A minibinder for the helix and strand surface of a DUF4242 protein

The target, a DUF4242 domain-containing protein from a Gemmatimonadales bacterium, posed a problem of mixed chemistry. Its site combined a helical surface with a neighboring strand, placing hydrophobic side chains among charged groups, hydroxyls and exposed backbone. A binder had to cover the greasy parts while offering partners to any polar groups it took away from water.

The target sequence, possibly one domain of the full protein, was: MADVILERSFDPPLTDELLTELTHRFSPCLDRNGVRWIRSHLSKDRRRLICHFQAPDAGALRSALRQARIEHERVWSSRILEP

The starting design, a 94-residue minibinder, was: SKVYKVKDSPKDAKQLVKDFVDFLKKKGKKASKEEVSSFLNAIRESALKNDLPSSLMPYFFEIRLKAERGASASVLLKIAEKGYKAMEAYLKSQ

A model of the two together, with the target as the first chain:
């Protein structure tokens, strides 16, 4: 399992309605690829979203995004650093 | 404020969701944002701990968004009931 990051930008700003729709559309594709949503950070202007998933690898998250037809800027593997 | 315990089994996670539904029924038109958040945190942690499918989580995420905007307990309850039914269906299929 790897900690994989998804970066997205939104113009216009991300509404709660779109976020809800995306979450419902994305979650079955996450299950299909063995991906779990851990946490996300939405910028206060709602234009940037950084999502953290646990997945077999970055390819599994990319597959889930493709199946859900979700656009993204970047997907990359990460390591968690905590104080 | 009240902190709900993380559950160690899918059956107990389902009961936690049922307790959340019952809590929302009792509140009528107001729900404390703090207690709703505490339930939702425990539900999230319980789902992660027990490897519950991601498709169960959008209901609880939607509740979190609506609670942040001050939605009434009755609005949140309708969504929580859908989440509970989805969890029931999942566990029956196991």
């Amino acid at each position: 399992m790897a900690d994989v990051i998804l970066e997205r930008s939104f113009d216009p700003p991300l509404t709660d309605e779109l976020l809800t729709e995306l979450t419902h559309r994305f979650s079955p594709c996450l299950d299909r690829n063995g991906v779990r949503w851990i946490r996300s950070h939405l910028s206060k202007d709602r234009r940037r979203l950084i999502c953290h998933f646990q997945a077999p690898d970055a390819g599994a998250l990319r597959s889930a995004l493709r199946q859900a037809r979700i656009e993204h800027e970047r997907v990359w593997s990460s390591r968690i650093l905590e104080p | 404020s009240k902190v709900y315990k993380v559950k160690d089994s899918p059956k107990d996670a389902k009961q936690l969701v049922k307790d959340f539904v019952d809590f929302l029924k009792k509140k009528g038109k107001k729900a404390s944002k703090e207690e709703v958040s505490s339930f939702l945190n425990a539900i999230r942690e319980s789902a992660l701990k027990n490897d519950l499918p991601s498709s169960l989580m959008p209901y609880f995420f939607e509740i979190r968004l609506k609670a942040e905007r001050g939605a009434s307990a009755s609005v949140l309850l309708k969504i929580a009931e859908k989440g509970y039914k989805a969890m029931e269906a999942y566990l029956k299929s196991q």

Every structure described here was predicted, and each verdict on binding was computed from those structures rather than measured.

In the starting model, the binder's third helix ran along the target's helical surface. Binder Ser54 and Ser55 hydrogen-bonded to target Asp31, and binder Pro58, Tyr59 and Glu62 lay against the stretch from target Thr20 to Ser27. Further along, binder Phe61 and Leu65 shared target Leu19, and binder Arg69 formed a salt bridge with target Asp16. On the strand side, binder Arg44 in the second helix bonded to the backbone of target Ile38, while binder Asp51 paired with target Arg36.

Each mutant carried one substitution in the binder and was compared with the reference, meaning the best design up to that point.

1. Asp51Asn was expected to leave binding about the same. In this binder loop, aspartate had formed a salt bridge with target Arg36, and asparagine replaced it with a hydrogen bond to the same residue. The two side chains are similar in shape, so the result suggested that a neutral polar partner served this arginine about as well as a charged one. The starting design remained the reference.

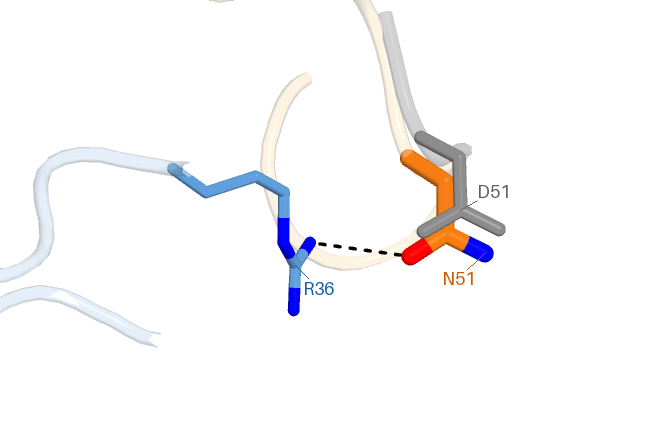
Asp51Asn is shown beside target Arg36, with the old side chain gray, the new one orange and target residues blue, as in all the close-ups. Throughout, dashed lines are the polar contacts of just the one model drawn; some don't hold up in repeat predictions, and the text doesn't count them.

2. Leu65Arg was expected to hurt binding. Leucine, on the third helix, had packed against target Asp16 and Leu19, whereas arginine only grazed Asp16 and lost Leu19. A positive charge near an aspartate can look attractive, but no salt bridge formed. The likely cost was the loss of a compact hydrophobic partner for Leu19, and Leu65 stayed.

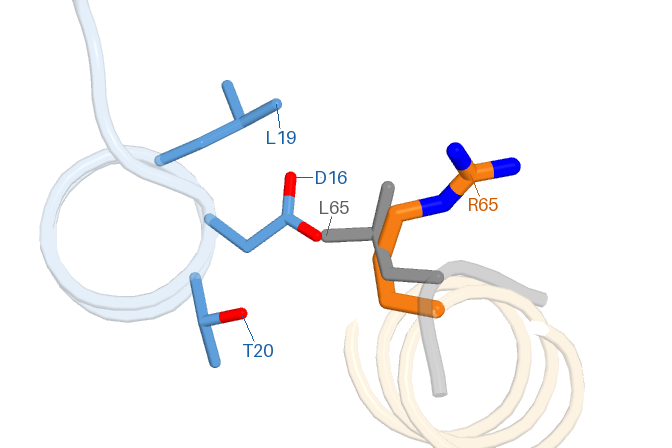
Leu65Arg is shown with target Asp16, Leu19 and Thr20.

3. With Leu48His, the change was expected to hurt. Leucine, on the second helix, had made only glancing contact with target Arg36, Trp37 and Ile38. Histidine packed against Arg36 and bonded to it through the binder's backbone. Elsewhere, binder Ser54 lost its hydrogen bond to the backbone of target Val35, and binder Arg44 no longer sat near the like charge of target Arg39. The local gain may have disturbed the fit around position 54, although these mixed changes did not settle the cause. Leucine was retained.

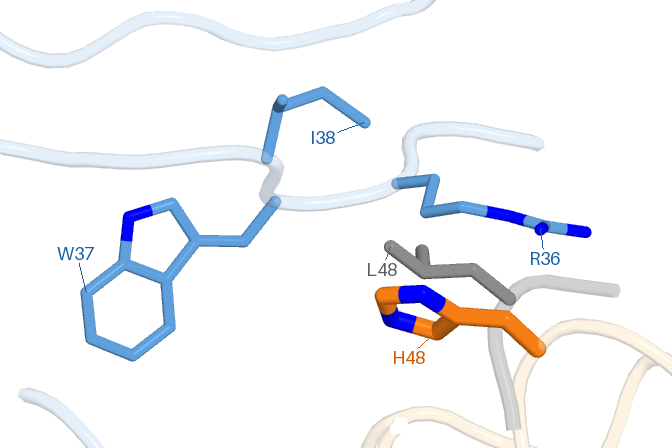
Leu48His is shown with target Arg36, Trp37 and Ile38.

4. Ser54Asn was expected to help. Near the start of the third helix, serine had packed on target Leu30, bonded to Asp31 through both backbone and side chain, and bonded to the backbone of Val35. Asparagine preserved all of this, adding packing against target Ser27 and a hydrogen bond to the backbone of Trp37. Its amide reaches farther than a serine hydroxyl and offers separate donor and acceptor groups, which probably let it link the target's helix and strand more fully. This mutant became the reference.

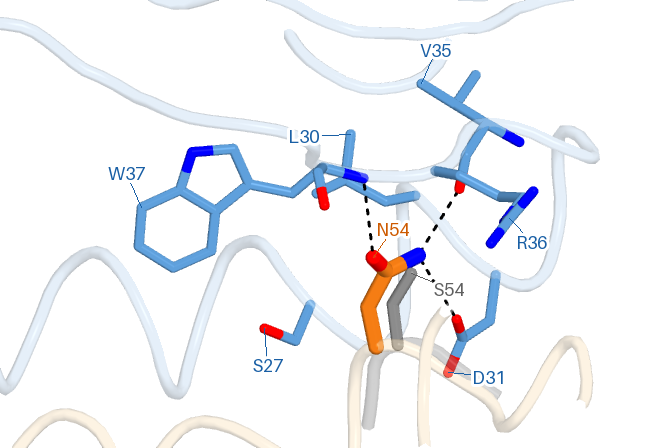
Ser54Asn is shown with target Ser27, Leu30, Asp31, Val35, Arg36 and Trp37.

5. For Phe61Tyr, little change in binding was expected. Phenylalanine, on the third helix, had packed against target Leu19, Thr23 and Trp37, while tyrosine kept only Thr23. Losing two hydrophobic neighbors might have been costly, and the contacts did not explain why it was tolerated. With no predicted gain, the reference kept Phe61.

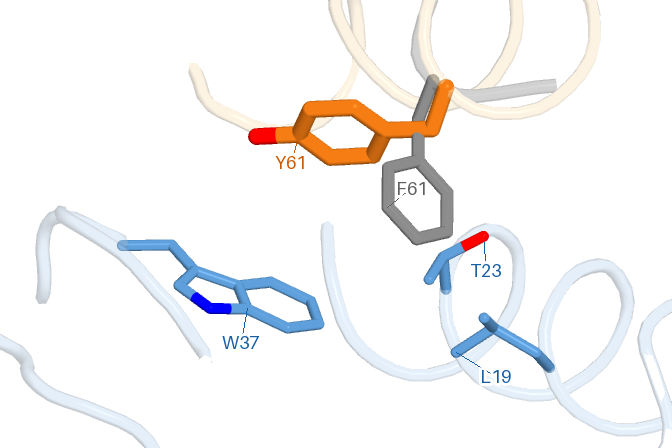
Phe61Tyr is shown with target Leu19, Thr23 and Trp37.

6. Ser55Asn was expected to make little difference. Serine at this third-helix position had bonded to target Asp31 through both its side chain and its backbone. Asparagine kept the backbone bond and exchanged the other for packing against target Ser27 and Pro28. The trade appeared roughly even, and the backbone bond did not require serine. The substitution was not carried forward.

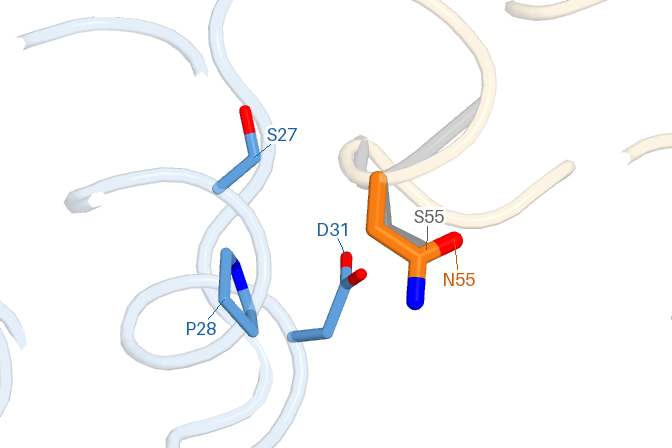
Ser55Asn is shown with target Ser27, Pro28 and Asp31.

7. The substitution Pro58Ala was expected to help binding. Proline had packed against target Thr23, His24 and Ser27, and alanine touched only His24. However, two hydrogen bonds appeared nearby, one from the backbone of binder Asn54 to target Ser27 and one from binder Glu62 to target His24. Alanine is small, favors helices and restores the backbone NH that proline lacks, so it may have let the third helix settle better against the target. This mutant, carrying Asn54 and Ala58, became the reference.

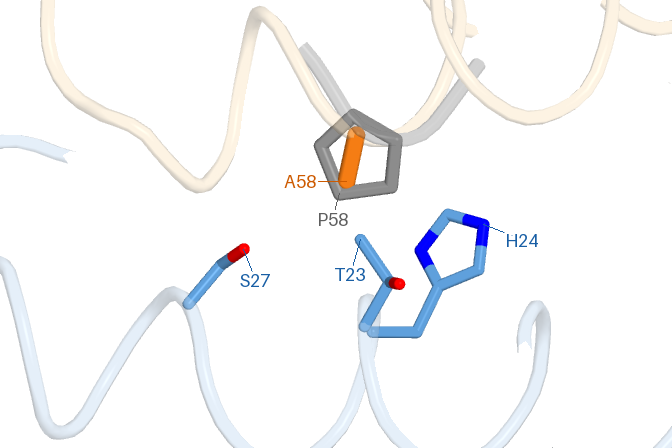
Pro58Ala is shown with target Thr23, His24 and Ser27.

8. Binding was expected to be hurt by Leu65Ala. Where leucine had packed on target Asp16 and Leu19, the short methyl group made only faint contact with Asp16. Arginine and alanine differ greatly in size and charge, yet both lost Leu19 and both fared worse. That pointed to leucine's hydrophobic reach as the useful property, and it stayed in the reference.

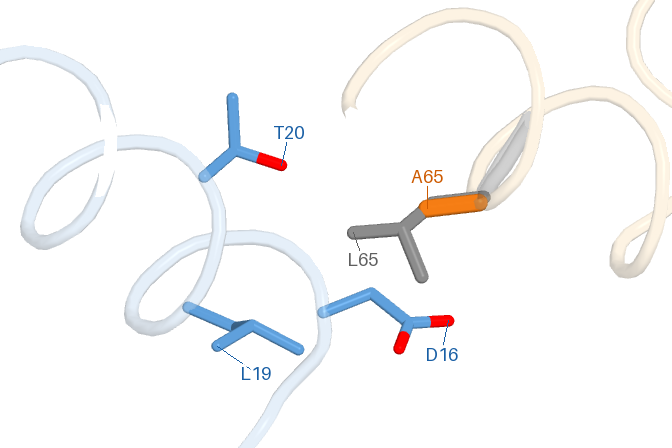
Leu65Ala is shown with target Asp16, Leu19 and Thr20.

9. Phe61Tyr, now made in the reference containing Ala58, was expected to hurt. Tyrosine retained phenylalanine's packing on target Leu19, Thr23 and Trp37, but binder Leu65 lost its packing against target Asp16. One possibility was that the added hydroxyl was harder to accommodate when the ring stayed among its hydrophobic neighbors than when it left them, as in mutant 5. The contacts alone could not establish this, but the same substitution had fared differently in two closely related designs. Phe61 was kept.

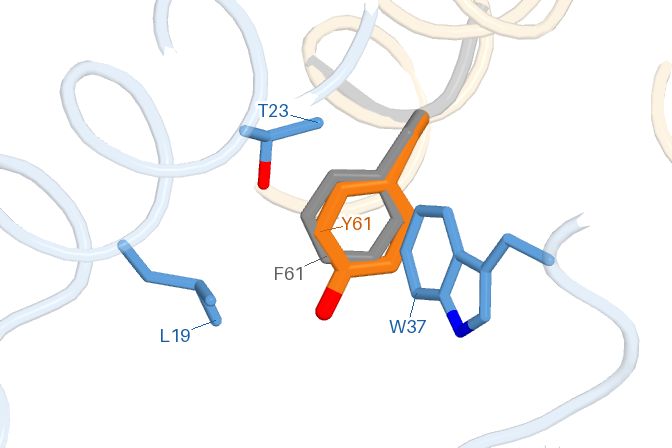
Phe61Tyr is shown in the Ala58 design with target Leu19, Thr23 and Trp37.

10. Leu48Met was expected to be roughly neutral. In this reference, leucine already bonded to target Arg36 through its backbone. The flexible methionine kept that bond and added packing against Arg36, while binder Asn54 lost its backbone bond to target Ser27. As with histidine, closer contact with Arg36 brought no predicted benefit, and the reference was unchanged.

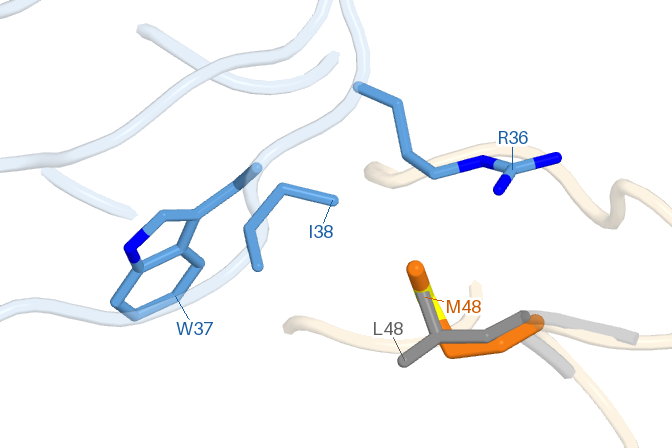
Leu48Met is shown with target Arg36, Trp37 and Ile38.

11. Glu62Gln was expected neither to help nor to hurt appreciably. Both side chains, projecting from the third helix, packed on target Thr20 and hydrogen-bonded to target His24. Glutamine retains glutamate's length and hydrogen-bonding ability without its charge, which suggested that the charge contributed little here. Glu62 remained.

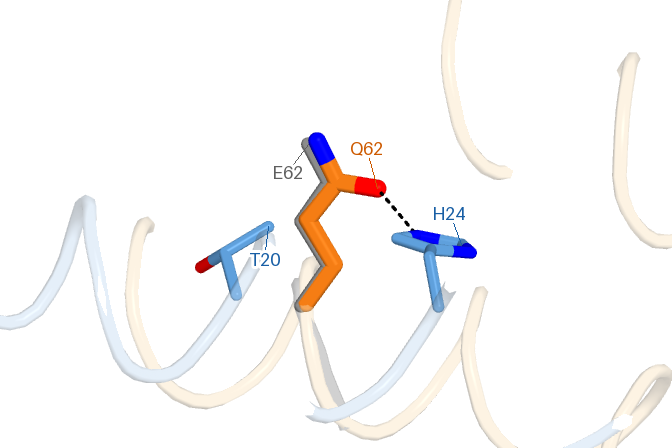
Glu62Gln is shown with target Thr20 and His24.

12. Glu62Pro was expected to hurt binding severely. Proline still packed on target Thr20 but could not replace glutamate's hydrogen bond to target His24, and the backbone bond from binder Asn54 to target Ser27 also disappeared. Within a helix, proline removes a backbone donor and tends to cause a bend. Distortion of the main binding helix, together with the lost His24 bond, was a plausible reason for so large an effect. The mutant was set aside.

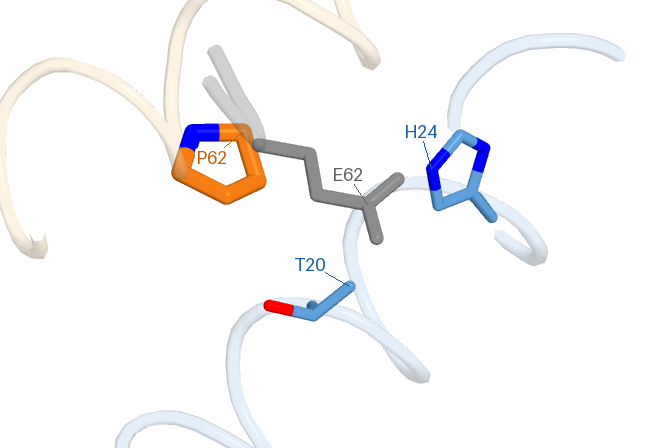
Glu62Pro is shown with target Thr20 and His24.

13. No clear change was expected from Leu48Arg. Leucine's backbone bond to target Arg36 gave way to a bond from the new arginine to the backbone of target Ile38. Binder Arg44 lost its own bond to Ile38 and its proximity to target Arg39, and binder Asn54 lost its backbone bond to target Ser27. One arginine seemed to have taken over the other's role without a net gain, so Leu48 stayed.

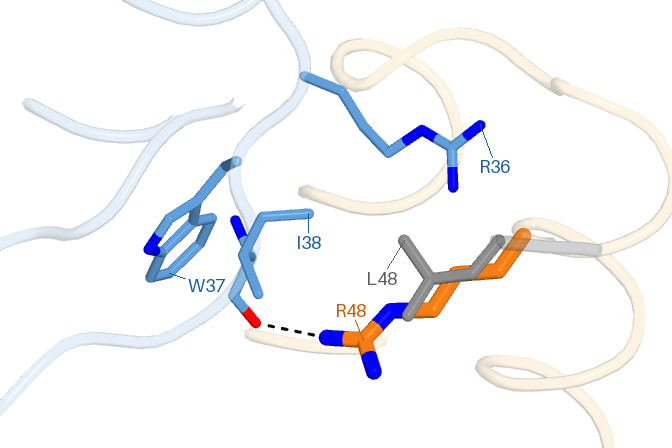
Leu48Arg is shown with target Arg36, Trp37 and Ile38.

14. Ser55Tyr was expected to leave binding much as it was. Tyrosine kept the backbone bond to target Asp31 but lost serine's side-chain bond to that residue and its packing on target Ser27. Binder Asn54 gained packing against Asp31 while losing its backbone bond to Ser27. Together with the asparagine result, this suggested that position 55 worked mainly through its backbone and had room for varied side chains. Serine was retained.

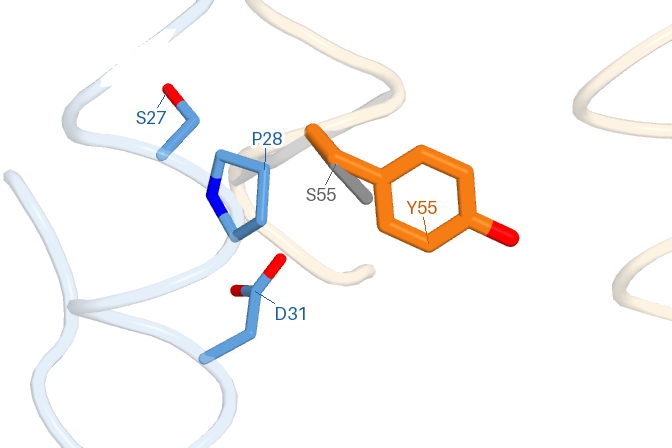
Ser55Tyr is shown with target Ser27, Pro28 and Asp31.

15. For Glu62Thr, the expected effect was negligible. Although shorter and branched, threonine matched glutamate's packing on target Thr20 and its hydrogen bond to target His24. Binder Leu65 lost its packing on target Asp16 without an evident penalty, a reason not to blame that contact alone for mutant 9. Polar side chains of different lengths thus seemed able to serve His24, and the reference kept Glu62.

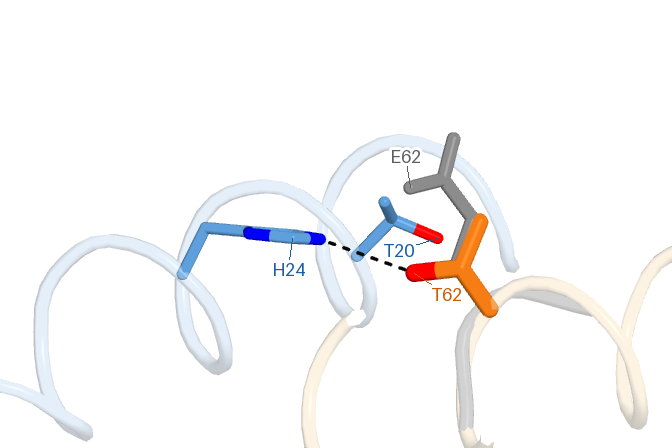
Glu62Thr is shown with target Thr20 and His24.

16. Ala58Trp was expected to hurt. Alanine had touched only target His24, whereas tryptophan packed on Thr20, Thr23 and His24 and bonded to the backbone of Thr20. Its neighbors lost ground, however: binder Tyr59 and Glu62 gave up their contacts with target His24, and binder Asn54 lost its backbone bond to target Ser27. The bulky indole probably crowded the two helices where they needed to lie close. Ala58 was kept.

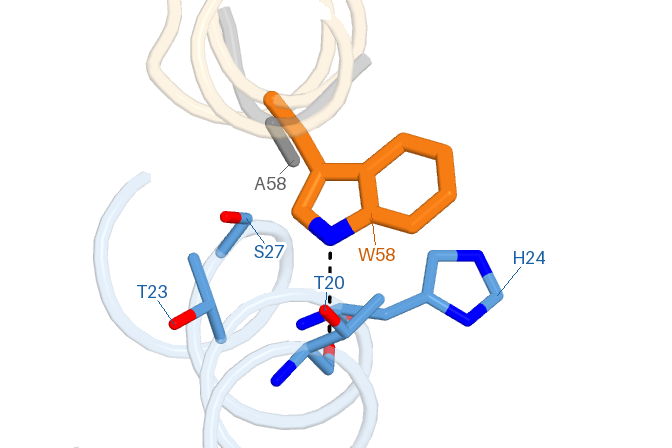
Ala58Trp is shown with target Thr20, Thr23, His24 and Ser27.

The best design overall was mutant 7, which combined Ser54Asn and Pro58Ala. It was predicted to bind far better than the starting design, and its interface was modelled with confidence.

Its sequence was: SKVYKVKDSPKDAKQLVKDFVDFLKKKGKKASKEEVSSFLNAIRESALKNDLPNSLMAYFFEIRLKAERGASASVLLKIAEKGYKAMEAYLKSQ

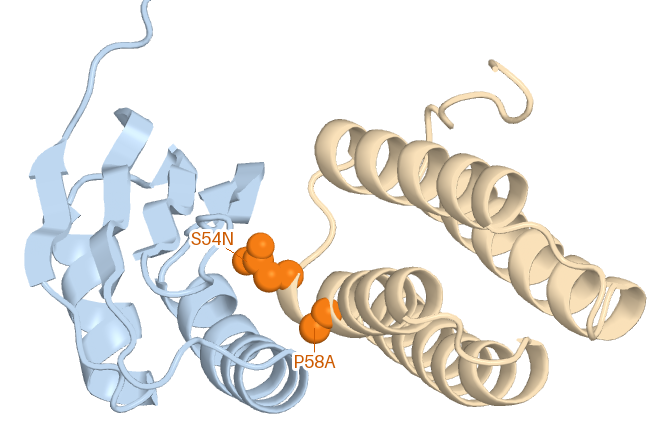
The whole final complex is shown with the target pale blue, the binder pale orange and the side chains that differ from the start as orange spheres.

The predictions favored a binder whose third helix lay close along the target, with asparagine at position 54 to engage target Asp31 and the backbone of Val35 and Trp37, and a small alanine at 58 opposite target His24. They also favored phenylalanine at 61 and leucine at 65 as hydrophobic cover for target Leu19, and a polar side chain at 62 able to bond to His24. Binder positions 51 and 55 tolerated the alternatives tried, and 48 accepted methionine or arginine without gain. Binder Arg44, Tyr59 and Arg69 also made contacts but were never substituted, so their importance remained untested. The choices to avoid, according to the predictions, were proline at 58 and especially at 62, tryptophan at 58, arginine or alanine at 65, histidine at 48, and tyrosine at 61 once Ala58 was in place.